Scientist: The target is corrinoid adenosyltransferase from a Marinimicrobia bacterium, possibly just one domain of it.

Target sequence: MRISKVVTKTGDKGETGLGDGSRVSKDDPRIECIGTLDELNSFVGFAKVAIADESIKTFLEKIQNNLFNIGGSLAMPGVDIKTIDEACIAALEKQVDAWNSELPPLKEFVLPGGSEASARLHLVRTSTRNAERKLVSFHKNESLPDVWLQYINRLSDVFFVLARKLQRAEGIDEKQWTHK

Starting minibinder: MDDDRLTDEERRLAIRILRNIAEEAAGAGEEIQEALERALERVEREPPSREKLVELAEDLFRQLQSEEVDHRFVRFMLRGFLLLAQQFREEHQ

Folding the sequences together gives this model.
Amino acid sequence: MRISKVVTKTGDKGETGLGDGSRVSKDDPRIECIGTLDELNSFVGFAKVAIADESIKTFLEKIQNNLFNIGGSLAMPGVDIKTIDEACIAALEKQVDAWNSELPPLKEFVLPGGSEASARLHLVRTSTRNAERKLVSFHKNESLPDVWLQYINRLSDVFFVLARKLQRAEGIDEKQWTHK
Amino acid sequence: MDDDRLTDEERRLAIRILRNIAEEAAGAGEEIQEALERALERVEREPPSREKLVELAEDLFRQLQSEEVDHRFVRFMLRGFLLLAQQFREEHQ
């Protein structure tokens, strides 16, 4: 598939505009945060392709919308935009607790892989950590809502637990351990 | 119940943001640029209701999605604008 070659000249100098009218370098920390949230969102979409469970997909779509909303607020410096709140974090925590209660304790580090869905979710998990580092770095110089940092921190746990759940649902643990 | 019109402050902010989005979208598809210009004219002519502003923002977002050019930062700015419009509606009693 080819993308059209019609492009704007505004990006040719390595700069982009923001909603407040400012222009910043494309490697500006704000742009890095928006870009890494966009990347994380794309990886969540990639994982969804491998997941059949509709309730899990709906849960992931809510995460995708929350990530998009945070990015939208970042694109609008100086505008007070509500994106997510403590209820969004509580929803993640409730889901993690429910899924984790189904899982046996780990004795060792998990080796990512085993199923397509699980492998993709481990990529999502590491992308979440990358996004967190960018947001934390940004926060050191320009304050972000605490709820954003709390949300991204919780997301890595969500994706770890979900990756385990989906691999187990595909029967991999039962086959490996039972036959040995 | 009447749809409440934007206050002068809300309207000025919406106009400013729409102008900035239109400027960043320069050279994008003709249809998104025309849609942004129409939205700006509408808000400049008279204050819309908050519901109408949300509709405008939704229409702009859909128009951007139909373009073949990747304007991902414009997409984030339009998402922010939509959230702001929805916030104006929710904060109005």
């Amino acid at each position: 598939m080819r993308i059209s070659k019609v492009v704007t000249k505004t990006g040719d100098k390595g700069e982009t505009g923001l909603g407040d009218g400012s222009r910043v370098s494309k490697d500006d920390p704000r742009i890095e945060c928006i870009g890494t949230l966009d990347e994380l969102n794309s990886f969540v979409g990639f994982a969804k392709v491998a997941i059949a469970d509709e309730s899990i997909k709906t849960f992931l779509e809510k995460i995708q919308n929350n990530l998009f909303n945070i990015g939208g607020s970042l694109a609008m410096p100086g505008v007070d935009i509500k994106t997510i709140d403590e209820a969004c974090i509580a929803a993640l925590e409730k889901q993690v607790d429910a899924w984790n209660s189904e899982l046996p304790p780990l004795k060792e580090f998990v080796l990512p892989g085993g199923s397509e869905a699980s492998a993709r979710l481990h990529l999502v998990r590491t992308s979440t950590r990358n996004a967190e580092r960018k947001l934390v770095s940004f926060h050191k110089n320009e304050s972000l809502p605490d709820v954003w940092l709390q949300y991204i921190n919780r997301l890595s746990d969500v994706f770890f637990v979900l990756a385990r759940k989906l691999q187990r649902a595909e029967g991999i643990d039962e086959k490996q351990w039972t036959h040995k | 119940m009447d749809d409440d019109r934007l206050t002068d402050e809300e309207r000025r902010l919406a106009i400013r943001i729409l102008r900035n989005i239109a400027e960043e979208a320069a050279g994008a598809g003709e249809e998104i640029q025309e849609a942004l210009e129409r939205a700006l004219e509408r808000v400049e002519r008279e204050p819309p209701s908050r519901e109408k502003l949300v509709e405008l923002a939704e229409d702009l977002f859909r128009q951007l999605q139909s373009e073949e050019v990747d304007h991902r930062f414009v997409r984030f700015m339009l998402r922010g604008f939509l959230l702001l419009a929805q916030q104006f509606r929710e904060e109005h009693q």

Colleague: All structures and binding outcomes here are computed from models of the complex, not measured.

Scientist: What happens with Glu24Asn in the binder's first helix and Arg79Thr in its fourth?

Colleague: Predicted affinity is lower, so the start remains the working design. Glu24 hydrogen-bonds to the target's Thr16 and Gly17 backbone and forms a salt bridge with its Arg23; the shorter, neutral asparagine only grazes Gly17. Thr79 still meets target Phe68 but loses arginine's hydrogen bond to Asn69. Either loss could contribute.

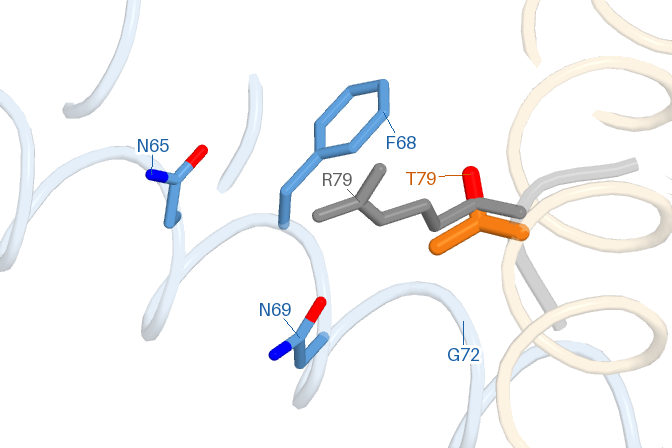
Arg79Thr near target Phe68, Asn69 and Gly72, with the old side chain gray, the new one orange and target residues blue. Dashes in these pictures mark polar contacts in a single prediction; the text follows the consensus of the predictions, so the two can differ.

Scientist: And Phe76Ala with Gln87His, both in the fourth helix?

Colleague: That design scores far below the start. Phe76 lies against the target's Ile34, Asp38, Phe68, Gly71 and Gly72, and alanine probably leaves that space largely empty. His87 rests on target Ile81 but gives up glutamine's hydrogen bonds to the Asp80 and Lys82 backbone, so it may share the blame.

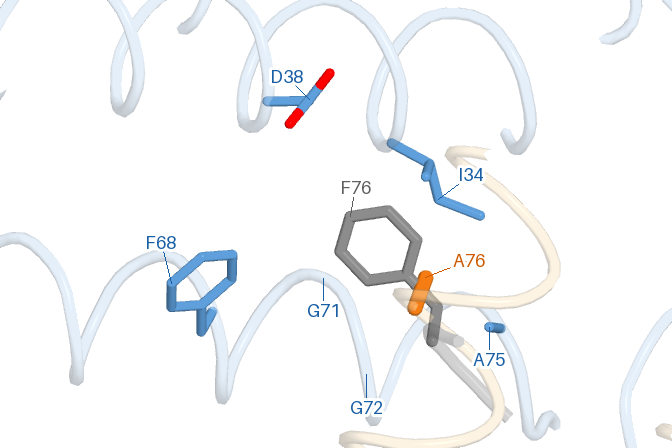
Phe76Ala with target Ile34, Asp38, Phe68, Gly71 and Gly72.

Scientist: What about Phe73Met and Phe76Tyr, on that same helix?

Colleague: The pair outperforms the start in silico, giving a new working design. Tyr76 keeps the ring's packing and adds a hydrogen bond to target Asp38. Flexible Met73 retains the target's Ile31 and Ile34 while also reaching Thr16 and Ala75. Both plausibly help.

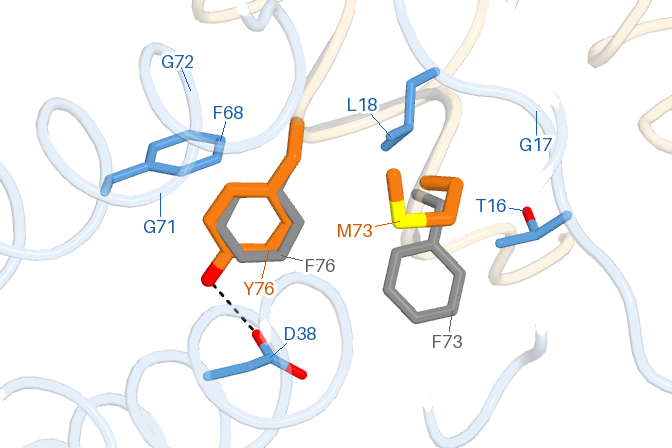
Phe76Tyr and Phe73Met with target Thr16, Leu18, Asp38 and Phe68.

Scientist: How do Ala28Leu in a loop and Glu67Ser in the third helix fare?

Colleague: Predicted affinity is about unchanged, so neither is kept. Ala28 only brushes target Thr8, leucine finds no lasting contact, and position 67 stays off the interface.

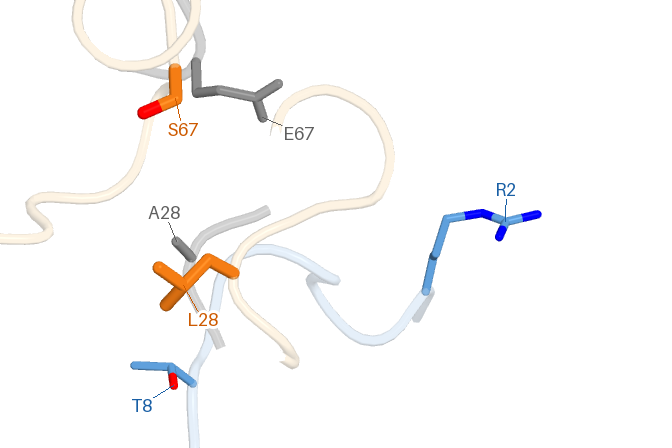
Ala28Leu and Glu67Ser, shown with target Arg2 and Thr8.

Scientist: Gly80Pro and Phe81Trp, within the fourth helix?

Colleague: This design is predicted to bind much more weakly. Pro80 sits closer than glycine against the target's Gly72, Met76 and Ile81, but proline lacks a backbone NH and may distort the helix. Trp81 loses phenylalanine's faint contact with target Met76, and the binder's Tyr76 comes away from Gly72.

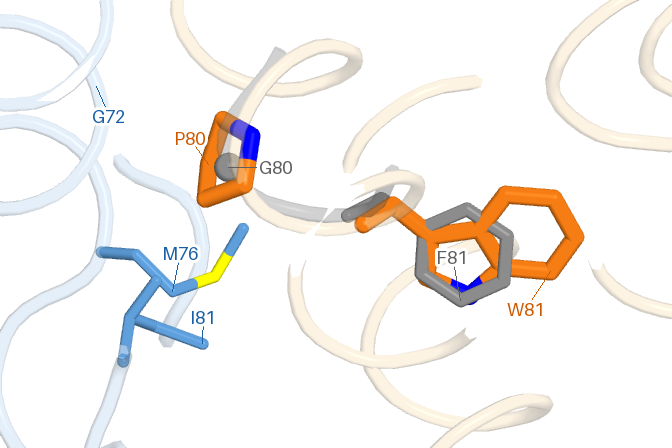
Gly80Pro and Phe81Trp beside target Gly72, Met76 and Ile81.

Scientist: Then Ile17Pro in the first helix, with Leu84Trp in the fourth?

Colleague: It underperforms the working design in silico. Position 17 still meets target Met76, while Trp84 keeps leucine's contact with target Val79 and adds Ile81. The contacts don't explain the drop; helix strain from proline or crowding by tryptophan might.

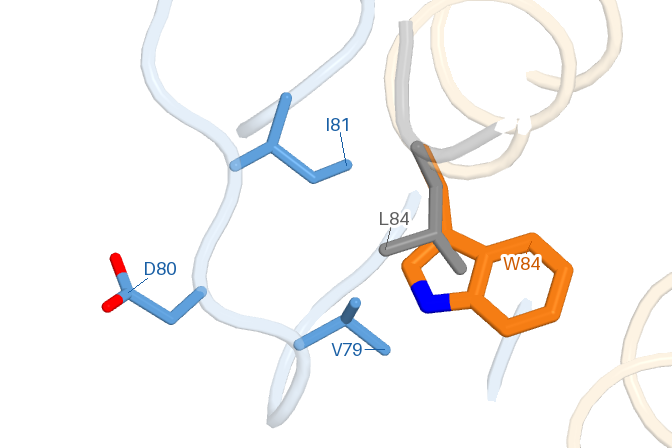
Leu84Trp beside target Val79, Asp80 and Ile81.

Scientist: What comes of Asn20Ala in the first helix and Arg79Ile?

Colleague: They score about level with the working design, which stays. Ala20 still touches target Gly19 but loses asparagine's hydrogen bond to that backbone and its contact with Gly21. Ile79 trades hydrogen bonds to target Asn65 and Asn69 for packing on Gly72, keeping Phe68. These polar links look dispensable, which hints that Glu24 mattered in the first design, though threonine and isoleucine need not behave alike.

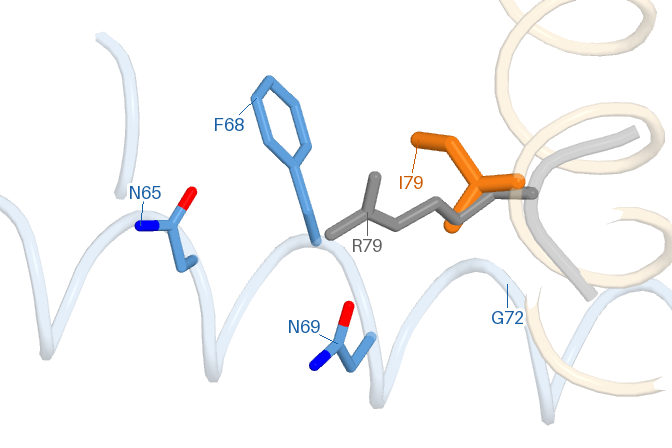
Arg79Ile with target Asn65, Phe68, Asn69 and Gly72.

Scientist: And Phe61Thr in the third helix, with Arg72Lys in the fourth?

Colleague: Predicted binding hardly moves, and both are set aside. Threonine gives up Phe61's contact with target Phe68, suggesting that it is secondary. Lysine, also long and positive, lies against target Asp38 as arginine does.

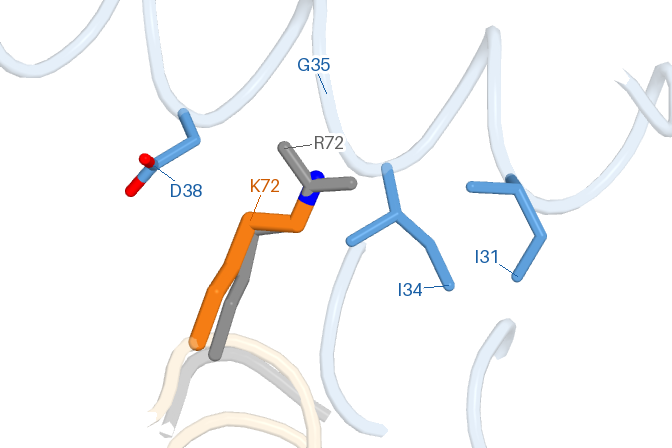
Arg72Lys near target Ile31, Ile34, Gly35 and Asp38.

Scientist: What about Glu30Asp in the second helix, with Arg75Lys and Tyr76Arg in the fourth?

Colleague: Predicted affinity is far lower. Arg76 forms a salt bridge with target Asp38 but abandons the ring's contacts with Phe68, Gly71 and Gly72. Lys75 loses arginine's salt bridge to Asp38, and Asp30 loses a faint touch on target Ser4. The binder's Met73 also slips off Thr16 and Ile31. Alongside the alanine result, this suggests that position 76 needs its ring, though neither design changes it alone.

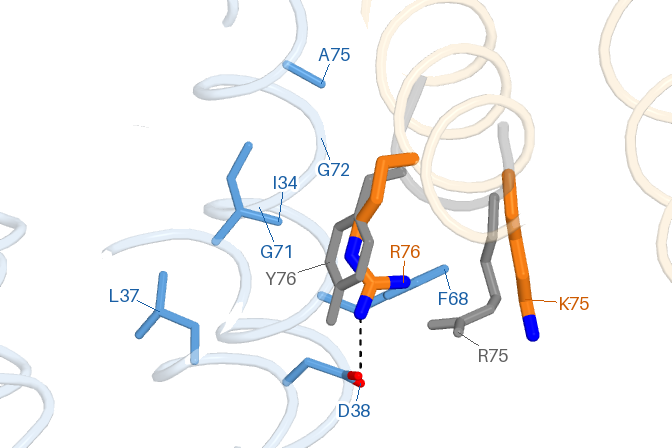
Tyr76Arg and Arg75Lys with target Ile34, Asp38, Phe68, Gly71 and Gly72.

Scientist: Ala26Val in the loop, Glu30Ala, and Glu91Lys near the C-terminus?

Colleague: The design performs much like the working one in silico and isn't adopted. Val26 exchanges a backbone hydrogen bond to target Lys5 for packing on Thr8. Ala30 no longer grazes target Ser4, and position 91 has no stable partner either way.

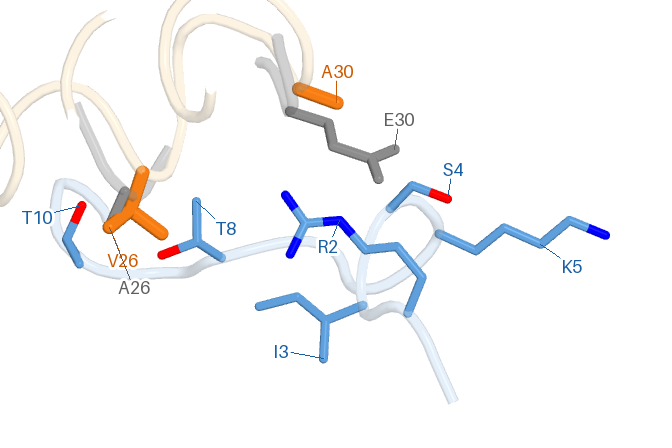
Ala26Val and Glu30Ala near target Ser4, Lys5 and Thr8.

Scientist: How about Asn20Ala with Arg72Met and, in the third helix, Asp59Asn?

Colleague: This one is predicted to bind more tightly and becomes the working design. Where Arg72 rests on target Asp38, Met72 also covers Ile34 and Gly35, a patch that should suit a nonpolar chain. Ala20 again sheds its hydrogen bond to target Gly19, and position 59 stays off the interface. Elsewhere, the binder's Arg16, Glu24 and Met77 gain packing on target Asp20, Thr16 and Gly17, respectively. Methionine is a plausible contributor, but it isn't isolated.

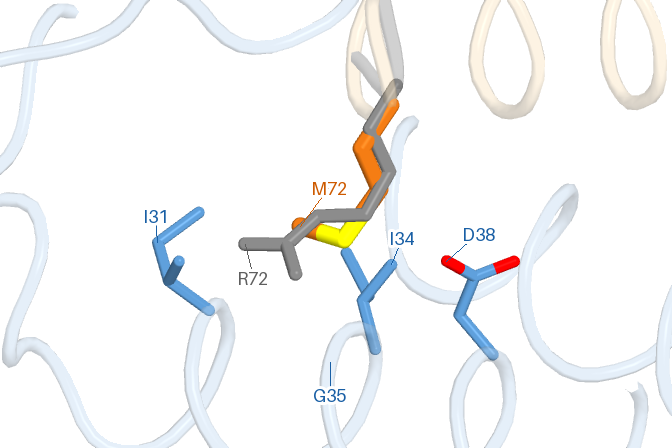
Arg72Met with target Ile31, Ile34, Gly35 and Asp38.

Scientist: Now Ile32Leu in the second helix, with Arg79Ile and Glu90Ala in the fourth?

Colleague: Predicted affinity stays about the same, so the working design stands. Ile79 again swaps hydrogen bonds to target Asn65 and Asn69 for packing on Gly72, apparently an even trade. Positions 32 and 90 have no lasting target contact before or after.

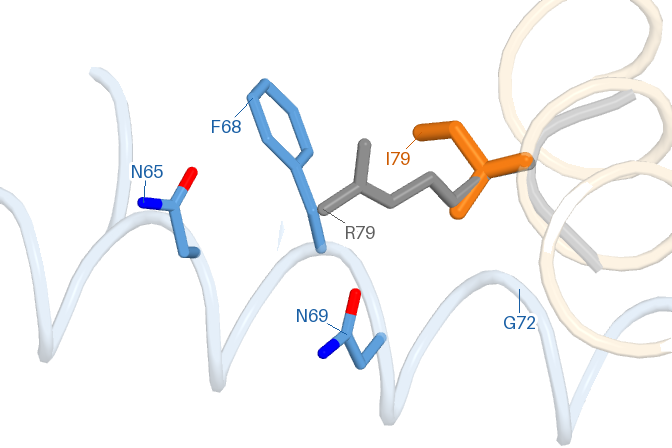
Arg79Ile beside target Asn65, Phe68, Asn69 and Gly72.

Scientist: Asp4Asn near the N-terminus, with Glu31Arg and Gln33Glu in the second helix?

Colleague: They score on a par with the working design and aren't retained. None of the old residues engages the target steadily, and of the new ones only Glu33 skims its Lys5.

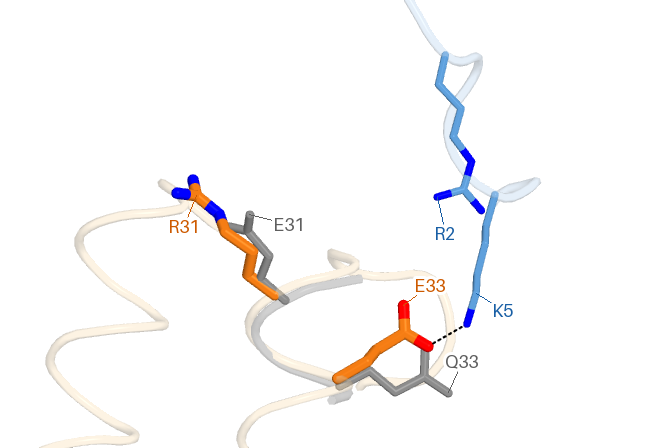
Gln33Glu and Glu31Arg, shown with target Arg2 and Lys5.

Scientist: And Asp3Pro in the N-terminal loop, with Glu9Ala in the first helix?

Colleague: There is no clear shift in predicted binding, so both are dropped. Neither position contacts the target, and proline is presumably easier to accommodate here than within a helix.

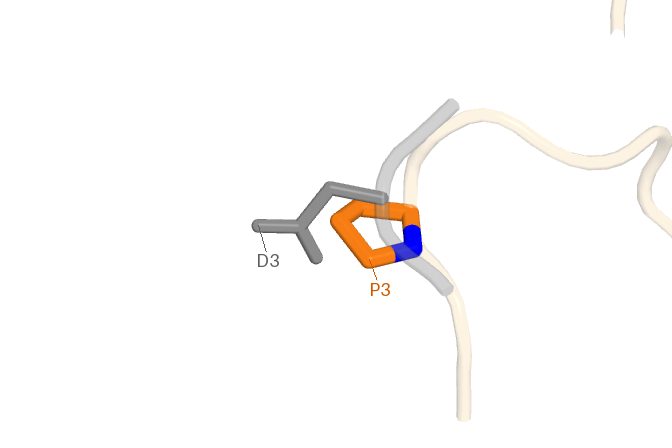
Asp3Pro, with no target residue close enough to be drawn.

Scientist: What do Ala28Gly, Glu31Lys and Glu67Met do?

Colleague: The design roughly matches the working one in silico and isn't kept. Old and new residues alike lack persistent target contacts, which probably explains why even a charge reversal matters little.

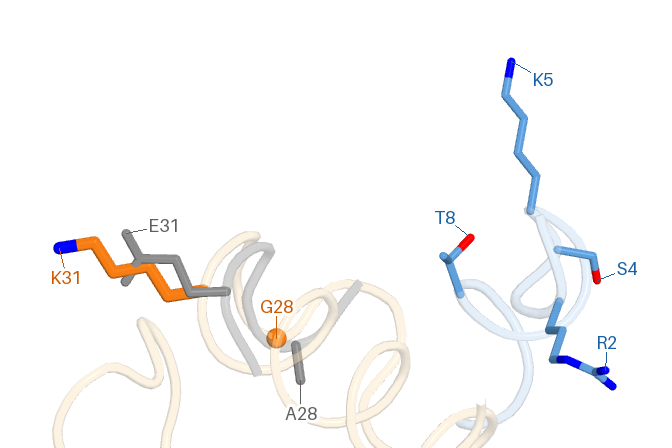
Ala28Gly and Glu31Lys, shown with target Arg2, Ser4, Lys5 and Thr8.

Scientist: Which design is best overall?

Colleague: The one carrying Asn20Ala, Asp59Asn, Arg72Met, Phe73Met and Phe76Tyr. It scores far above the start, and its interface is predicted with confidence.

Final sequence: MDDDRLTDEERRLAIRILRAIAEEAAGAGEEIQEALERALERVEREPPSREKLVELAENLFRQLQSEEVDHMMVRYMLRGFLLLAQQFREEHQ

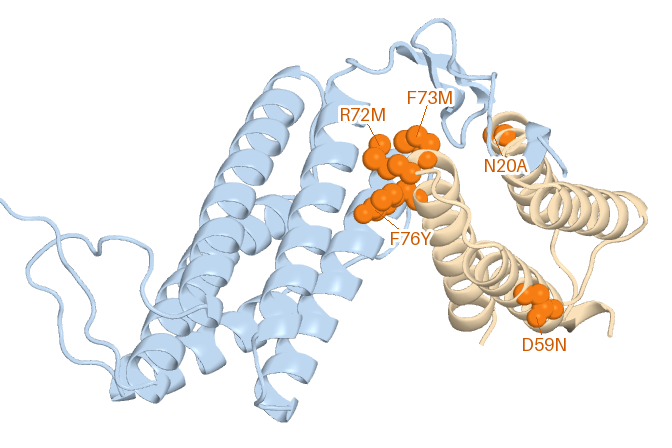
The whole final complex, with the target pale blue, the binder pale orange and side chains that differ from the start as orange spheres.

Scientist: So what does this target want from a binder?

Colleague: The predictions favor a fourth helix centered on an aromatic residue at 76, with tyrosine packing against target Phe68, Gly71 and Gly72 while hydrogen-bonding to Asp38. They also favor flexible, nonpolar methionines at 72 and 73 around target Ile34. Along that helix, the best design keeps Arg75 paired with target Asp38, Leu83 and Leu84 against Ile81, and Gln87 bonded to the Asp80 and Lys82 backbone. On the first helix, Glu24 seems worth keeping for target Thr16, Gly17 and Arg23.

Position 79 accepts arginine or isoleucine, position 20 can be small, and substitutions away from the interface generally change little. Since every substitution comes in combination, individual roles are inferred, but the predictions argue against removing the ring at 76, making 24 shorter and neutral, or placing proline within the contacting helices.